# An antibody Fv against a carboxymuconolactone decarboxylase family protein

A tryptophan at the start of a helix is the landmark of this site, on a carboxymuconolactone decarboxylase family protein from the Terrabacteria group. Around it lies a mostly helical surface, rich in aromatic side chains and edged by lysines.

Target sequence: MTDKTRSIVTISSLISGGNLEQLDHHLQFAKQNGVTKEEVADIITHLAFYVGWPKAWSAFNKAKDIWK

Starting Fv: VH: QVQLVQSGPEVKKPGASVKVSCKASGYTSSYGFFSWVRQAPGQGLEWLGWIDLGDGFANYAQKFQGRVTMTTDTSTSTASMELRSLRSDDTAVYYCARVNLRIDLDLETMDGAHLDPWGQGTLVTVSS VL: DIQMTQSPVSLSASVGDRVTITCRASQSILSALNWYQQKPGRAPKLLIYYTSKLFTGGPSRFSGRGSETEFSLTISSLQPEDFATYYCQQHYGTTATFGQGTKLEIK

This is the structural model for those sequences.
């Protein structure tokens, strides 16, 4: 498993569980590991249908600041 | 521009099953979501569920859990729903609709999911 | 499930009138509220999404506002083509629900 793939798995788990404290750190780490702005938008869009809009919205608000 | 074209009207007896199809034209994607919505004569809109076009996973409204199955065929860009154990109160127009959710990190916007476009509707009549 | 309650159930108004239709959610849905217009014999059409965003090509006389649990759709100057039924819809969770609808009749 690449560092990028591991980061995608980690942020998906944290978004689904609503673990906002750790999410900020791991979104930053995912960016460093090569998750692009387009990719994180796609990840959050997909997750919204499975975890609900509120958890996706929380992730979006962190991602928009990190991928500036 | 995407258009959704649905299969033709159906007449069924109580206890039977019906399958309604919805084909997307002018747009194909391995990723996206479709919802099914019905409307009994003179009644409001009732959501049945959505299906993930990419992997065929579906999420059903609790009222229909156990009676409805949604499927996809990505080779023909077609979504289908099957409603089983039909009753007379299942008489309705059944619509498919594409689910849109857009995130724009540059504009800092995330809009809620909404339905556009809609298919033309498929009348299903359940009578003895 | 999140229940959506529209009022009024039906409304009669004259061309040129200002019309407001309301929608209440049983719990906060933030701004995840859409409005659809349906004319007799036709499929619904998206009119407003995300509380206040007018769908492309929609008439500017339509506006939406609200947040959390209370939402409204306003037609600033009613036109004959606005005769229709209007539905609010939430998609806040993993499921969706519609309001009961408001039938707008032209006097």
């Amino acid at each position: 498993m690449t560092d990028k793939t591991r980061s995608i798995v980690t942020i998906s788990s944290l978004i689904s569980g609503g673990n906002l404290e750790q999410l900020d750190h791991h979104l930053q780490f995912a960016k460093q590991n090569g998750v692009t702005k387009e990719e994180v938008a796609d990840i959050i869009t997909h997750l919204a249908f499975y975890v609900g809009w509120p958890k996706a919205w929380s992730a979006f608000n962190k991602a928009k600041d990190i991928w500036k | 521009q995407v258009q959704l074209v649905q299969s033709g009207p159906e007449v069924k007896k109580p206890g039977a099953s019906v399958k309604v199809s919805c084909k997307a034209s002018g747009y194909t994607s391995s990723y996206g979501f479709f919802s099914w919505v019905r409307q009994a004569p003179g009644q409001g809109l009732e959501w049945l569920g959505w299906i993930d076009l990419g992997d065929g996973f579906a999420n059903y409204a609790q009222k229909f859990q156990g009676r409805v199955t949604m499927t996809t065929d990505t080779s023909t860009s077609t979504a289908s729903m099957e409603l089983r154990s039909l009753r007379s109160d299942d008489t309705a127009v059944y619509y498919c609709a594409r689910v849109n959710l857009r995130i724009d990190l540059d504009l800092e916007t995330m809009d809620g999911a909404h339905l556009d476009p809609w298919g033309q509707g498929t009348l299903v009549t359940v009578s003895s | 499930d999140i229940q959506m309650t529209q009022s009024p159930v039906s409304l009669s108004a004259s061309v040129g009138d200002r019309v407001t239709i309301t929608c209440r959610a049983s719990q906060s849905i933030l701004s995840a509220l859409n409005w659809y217009q349906q004319k007799p014999g036709r499929a619904p059409k998206l009119l407003i999404y995300y509380t206040s965003k007018l769908f492309t090509g929609g008439p500017s006389r339509f506006s939406g506002r609200g947040s959390e649990t209370e939402f409204s759709l306003t037609i600033s100057s009613l036109q004959p083509e606005d005769f229709a039924t209007y539905y609010c819809q939430q998609h806040y969770g993993t499921t969706a629900t519609f309001g009961q609808g408001t039938k707008l009749e032209i006097k």

Numbering is sequential along each chain and follows no antibody scheme. All structures and binding outcomes here are computed, and none has experimental backing.

At the start, the light chain rests against that tryptophan, target W53. Heavy-chain F33, W50 and F57 gather around target F49 and Y50, while the long CDR-H3 reaches across target F60 toward K37 and K64.

## Target W53 and the reach of CDR-H3

In round 1, with light-chain Y50->F and Y92->N applied, predicted binding is roughly maintained. Light-chain F50 still lies against target W53. Light-chain N92 gives up packing with target W53 and P54 but keeps the backbone hydrogen bond to W53, which needs no particular side chain. Light-chain T94 also loses target V51. The ring at position 92 seems dispensable here, but neither edit is kept.

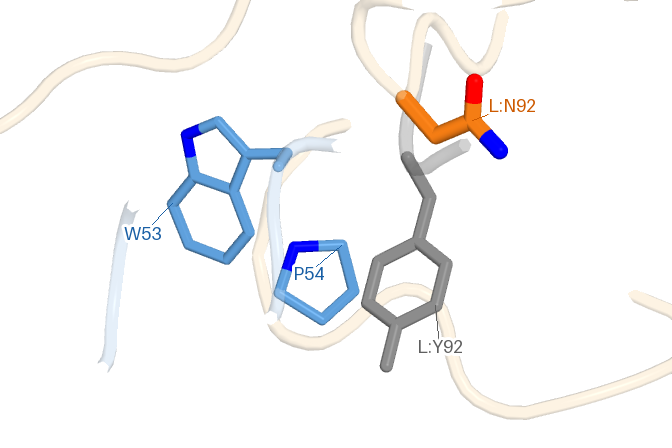
Light-chain Y92->N beside target W53 and P54, with the old side chain in gray, the new one in orange and target residues in blue. In every panel, a dashed line is a polar contact in that particular model; the description keeps to bonds found in a majority of the models.

Round 2 makes heavy-chain D106->Q and D111->G; predicted binding is greatly diminished. D106 had formed a salt bridge with target K37, which neutral glutamine cannot reproduce, while D111 only grazed target W53. The variant has no reliable pose, so lost charge pairing and a loop loosened by glycine are only possible causes. The starting design stays.

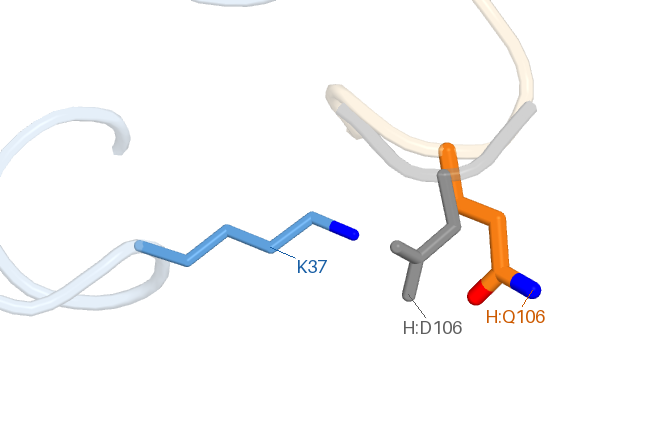
Heavy-chain D106->Q with target K37.

Introduce heavy-chain M110->L and light-chain Y92->S in round 3, and the result is a decline in predicted binding. The leucine keeps target W57 and F60 and trades A56 for W53. The serine retains only the backbone bond to target W53. Heavy-chain L101 and D106 add packing with target W53 and K37, respectively, to no net benefit. Branched leucine may fit less well than flexible methionine, though the serine could also be responsible. Both edits are dropped.

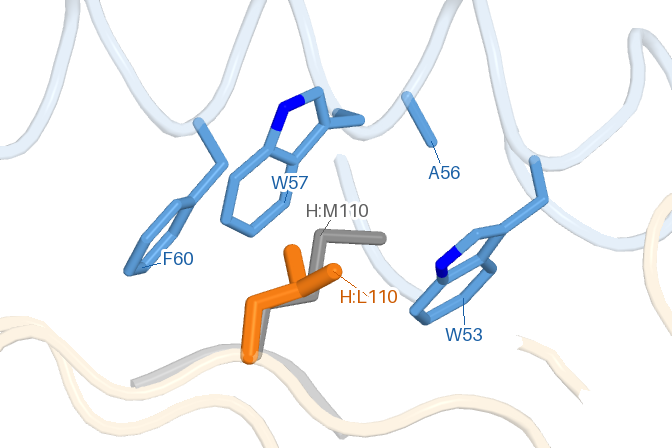
Heavy-chain M110->L among target W53, A56, W57 and F60.

Round 4 pairs heavy-chain L101->I with M110->A, and the direction of predicted binding is upward. I101 covers target T45 and F49 as leucine did. A110 lets go of target A56 and W57, keeps F60 and meets W53. Light-chain Y50 gains a hydrogen bond to target W53, while heavy-chain I103 loses target T45. A smaller residue at 110 may let the tryptophan settle between the two chains, although neither edit is tested alone. Both enter the best design so far.

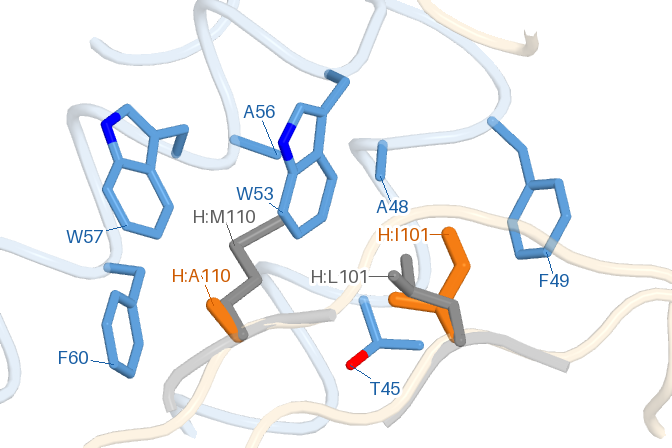
Heavy-chain M110->A and L101->I with target T45, F49, W53, W57, F60 and their neighbors.

## The charged rim and the base of CDR-H3

Once round 5 puts heavy-chain D55->E and D106->E in the sequence, affinity is expected to be higher. Position 55 only brushes target Y50, before and after. E106 keeps the salt bridge to target K37 and now packs against that lysine too, plausibly through its extra methylene, despite approaching the like charge of target E38. Heavy-chain F33 also picks up target H46. Both edits are carried forward.

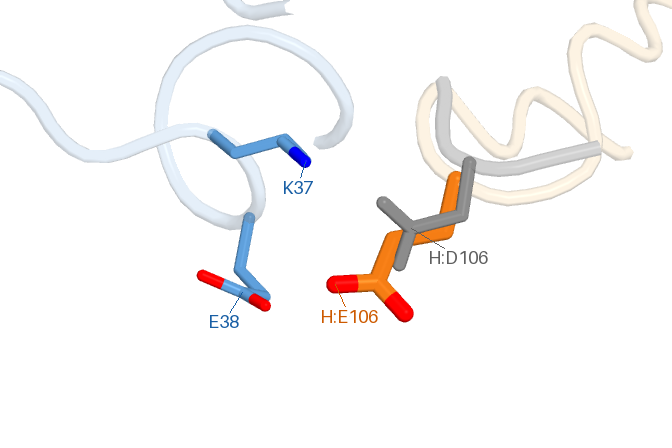
Heavy-chain D106->E near target K37 and E38.

In round 6, the heavy-chain V99->L and G112->T variant has a higher modelled affinity than the best design so far. L99 stays on target F49 with a longer hydrophobic side chain, and T112 packs against target W53, which glycine scarcely reached. Modest added bulk probably fills space beside these rings, though the share of each edit is unknown. Both are kept.

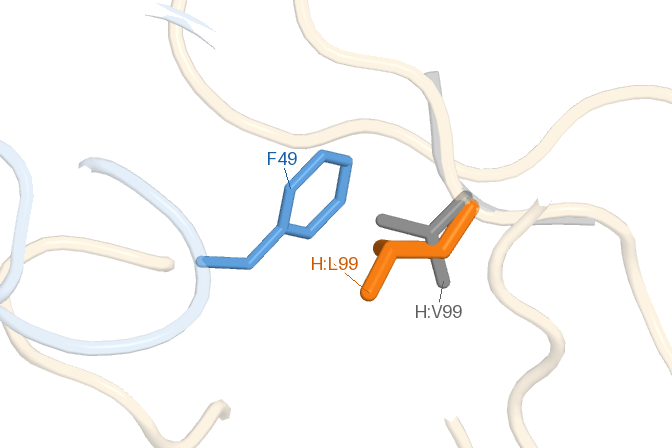
Heavy-chain V99->L against target F49.

## Around target H46 and F60

With heavy-chain F33->Y and L105->H applied in round 7, predicted binding is sharply reduced. Y33 keeps target F49 and hydrogen bonds to H46, but no longer packs against H46 or Y50. Heavy-chain Y31 loses its hold on target H46, and heavy-chain D52 its packing with target Y50.

Heavy-chain L105 had nestled among target K37, A41, F60, A63 and K64. The histidine instead lies by target E38 and D42, hydrogen bonding to the latter, while heavy-chain L107 takes over part of the vacated patch. This suggests that a polar ring suits the patch poorly and shifts the loop. Neither edit is kept.

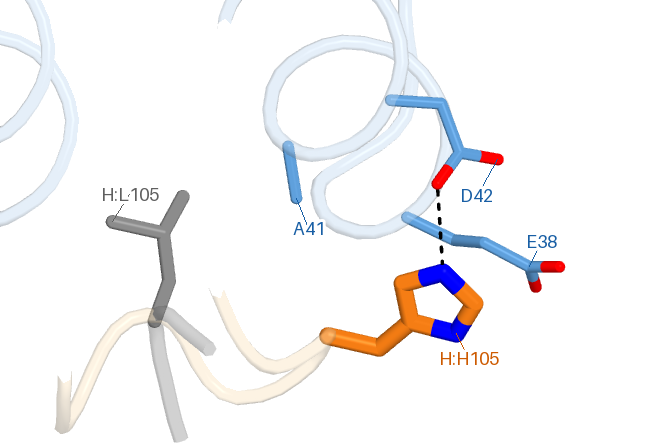
Heavy-chain L105->H with target E38, A41 and D42, the old binder superposed on the new pose.

Round 8 makes heavy-chain F33->M and light-chain Y92->W; computed binding is much diminished. The methionine holds target F49 but loses H46 and Y50, and heavy-chain Y31 and D52 lose their packing with those same residues. The new tryptophan keeps target P54 and the backbone bond to W53, and adds packing against W53. The lost contacts point toward position 33 without proving it responsible. Both edits are dropped.

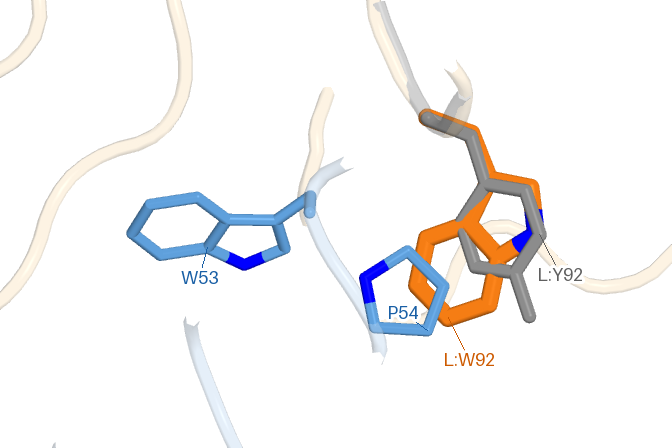
Light-chain Y92->W beside target W53 and P54.

## The light-chain edge and neighboring heavy-chain loops

Introduce heavy-chain D111->F and light-chain Y50->F in round 9, and predicted binding declines steeply. No dependable pose emerges. The light-chain edit was tolerated in round 1, but that tyrosine has since gained a hydrogen bond to target W53, so its hydroxyl may now matter. Heavy-chain D111 hardly contacts the target and may instead help shape CDR-H3. The pair is set aside.

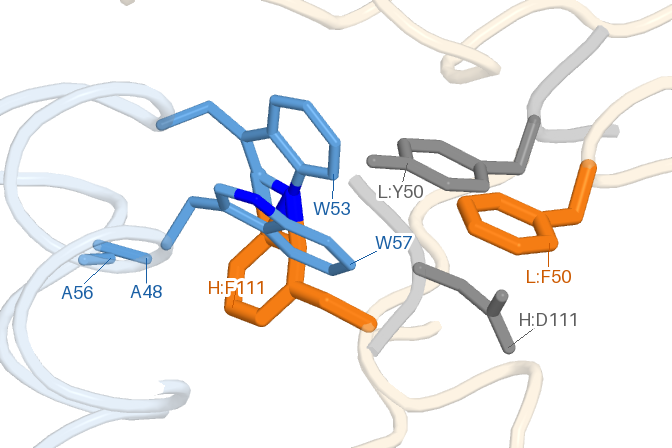
Heavy-chain D111->F and light-chain Y50->F with target A48, W53, A56 and W57.

Round 10 combines heavy-chain L105->W with light-chain T94->Q, and the direction of predicted binding is far downward. The complex cannot be placed with confidence, leaving only the old contacts to reason from. Tryptophan may be too large for the leucine's niche by target F60 and A63, and glutamine may lack the threonine's compact fit against target Y50 and V51. Neither is carried forward.

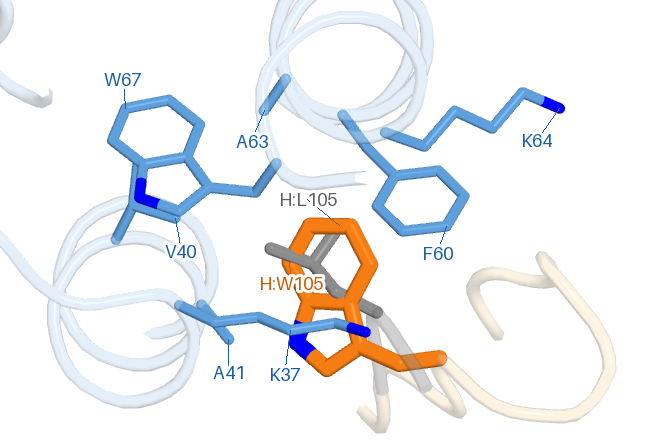
Heavy-chain L105->W among target K37, V40, A41, F60, A63, K64 and W67.

Once round 11 installs heavy-chain F57->I and light-chain T94->A, affinity is expected to be much lower. The isoleucine still meets target Y50, but the alanine gives up packing with target Y50 and V51 and merely skims the surface. Heavy-chain F33, D52 and I103 lose packing with target H46, Y50 and W53, respectively. Trimming two neighbors of the same tyrosine plausibly loosens the wider interface. The best design so far stands.

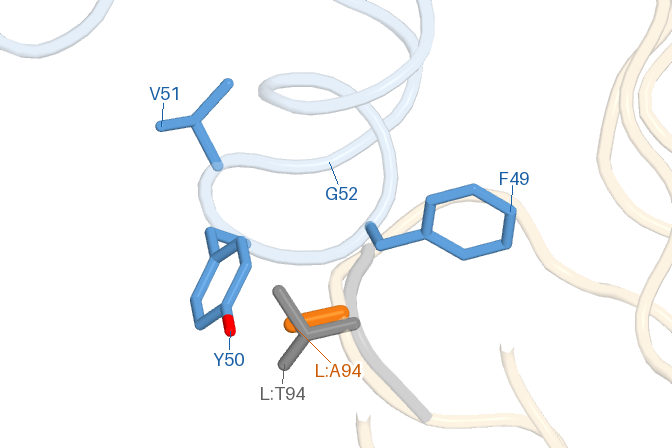
Light-chain T94->A near target F49, Y50, V51 and G52.

In round 12, the heavy-chain E55->R and light-chain Y50->I variant has a far lower modelled affinity than the best design so far. The arginine only grazes target H46 and Y50. The isoleucine makes no stable contact, forfeiting both the packing and the hydrogen bond with target W53. That loss is the more visible explanation, although the charge reversal at 55 may contribute. Both edits are discarded.

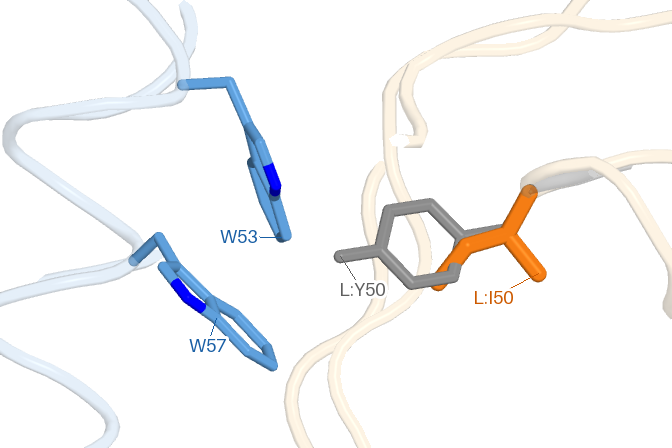
Light-chain Y50->I with target W53 and W57.

## Target F49 and Y50 and the course of CDR-H3

With heavy-chain F33->L and E108->Y applied in round 13, predicted binding is strongly reduced. Y108 lies against target K64 as glutamate did, whereas L33 keeps only target F49. Heavy-chain Y31 loses its hydrogen bond to target H46, heavy-chain D52 loses packing with target Y50, and contact with target W53 passes from heavy-chain I103 to I101. Hydrophobicity alone seems not to replace the span of a phenyl ring. Neither edit is kept.

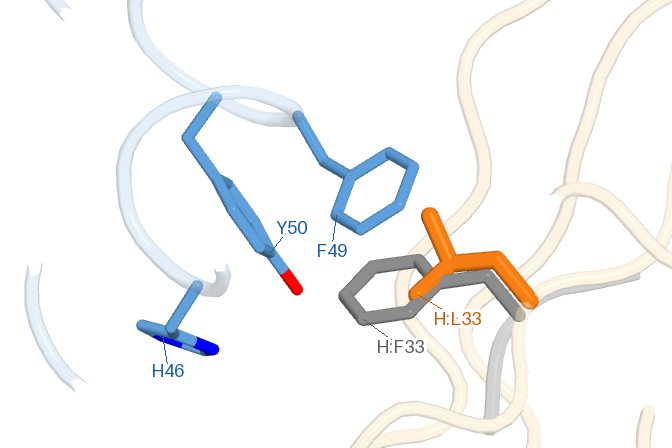
Heavy-chain F33->L beside target H46, F49 and Y50.

Round 14 makes heavy-chain F57->L and D111->N; computed binding is greatly diminished. There is no trustworthy pose to inspect. Leucine removes a ring that lay against target Y50, while asparagine keeps the shape of D111 without its charge. Every variant at 111 has lacked a reliable pose, hinting at a structural role for the aspartate, but each carried a second edit. This pair is dropped too.

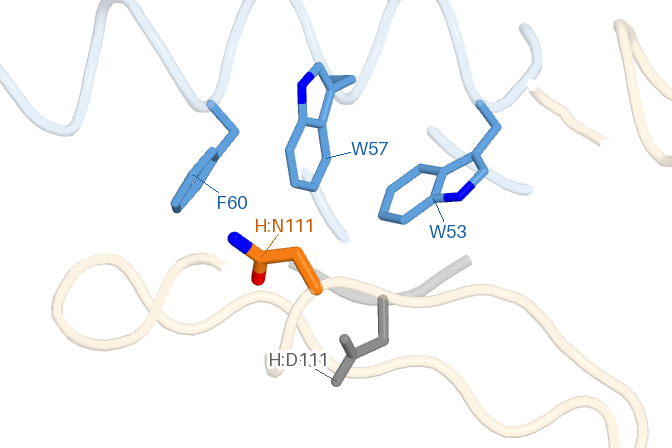
Heavy-chain D111->N with target W53, W57 and F60.

Introduce heavy-chain F33->Y and L105->F in round 15, and a large decline in predicted binding follows. F105 retains the leucine's contacts and adds target V40. Y33 again hydrogen bonds to target H46 and loses Y50, while heavy-chain Y31 parts from target H46 and heavy-chain D52 stops packing with target Y50. The echo of round 7 suggests that the added hydroxyl disturbs this cluster, though crowding at 105 remains possible. Both edits are set aside.

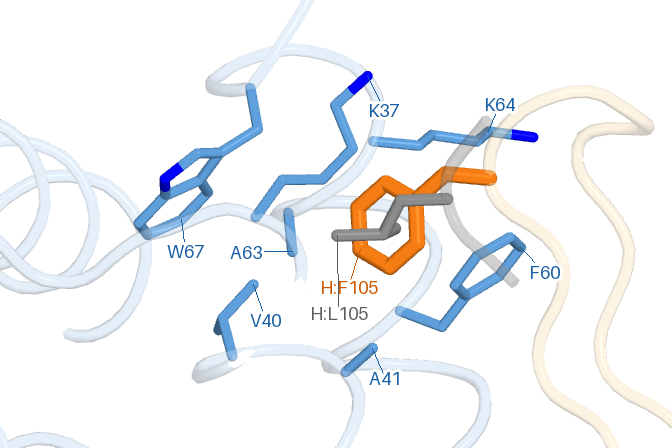
Heavy-chain L105->F among target K37, V40, A41, F60, A63, K64 and W67.

Round 16 joins heavy-chain L99->Q with N100->R, and predicted binding moves downward. Q99 still rests on target F49, which position 100 only brushes in either form. Target W53 loses its packing with heavy-chain I103 and its hydrogen bond with light-chain Y50. A polar amide is probably a poorer partner for a phenyl ring, and either edit could nudge the loop. Neither is kept.

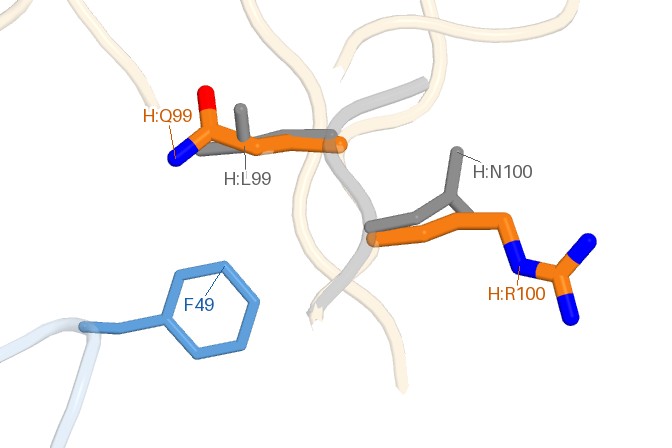
Heavy-chain L99->Q and N100->R beside target F49.

## The whole interface

The overall best is the round 6 design, predicted to bind far better than the start and modelled with a confident interface. It carries heavy-chain D55->E, V99->L, L101->I, D106->E, M110->A and G112->T, with the light chain unchanged.

Final Fv: VH: QVQLVQSGPEVKKPGASVKVSCKASGYTSSYGFFSWVRQAPGQGLEWLGWIDLGEGFANYAQKFQGRVTMTTDTSTSTASMELRSLRSDDTAVYYCARLNIRIDLELETADTAHLDPWGQGTLVTVSS VL: DIQMTQSPVSLSASVGDRVTITCRASQSILSALNWYQQKPGRAPKLLIYYTSKLFTGGPSRFSGRGSETEFSLTISSLQPEDFATYYCQQHYGTTATFGQGTKLEIK

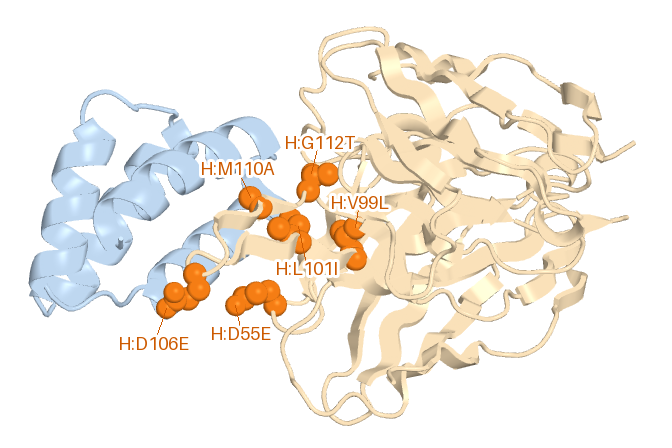
The final complex, with the target in pale blue, the binder in pale orange and side chains that differ from the start as orange spheres.

Because the edits come in pairs, preferences at single positions are inferences. Around target H46, F49 and Y50, the predictions favor the aromatic cluster of heavy-chain Y31, F33, W50 and F57, supported by a hydrogen bond from heavy-chain D52 and packing from light-chain T94. From target F49 across to F60, they favor aliphatic heavy-chain L99, I101, I103 and L105, followed by acidic E106 to pair with target K37. At target W53, they favor small heavy-chain A110 and T112, the ring and hydrogen bond of light-chain Y50, and the backbone of light-chain position 92.

The predictions argue against replacing heavy-chain F33, even with tyrosine, putting a ring at heavy-chain 105, making heavy-chain 99 polar, or shrinking the side chains around target Y50. They also favor leaving heavy-chain D111 in place, however little of the target it touches.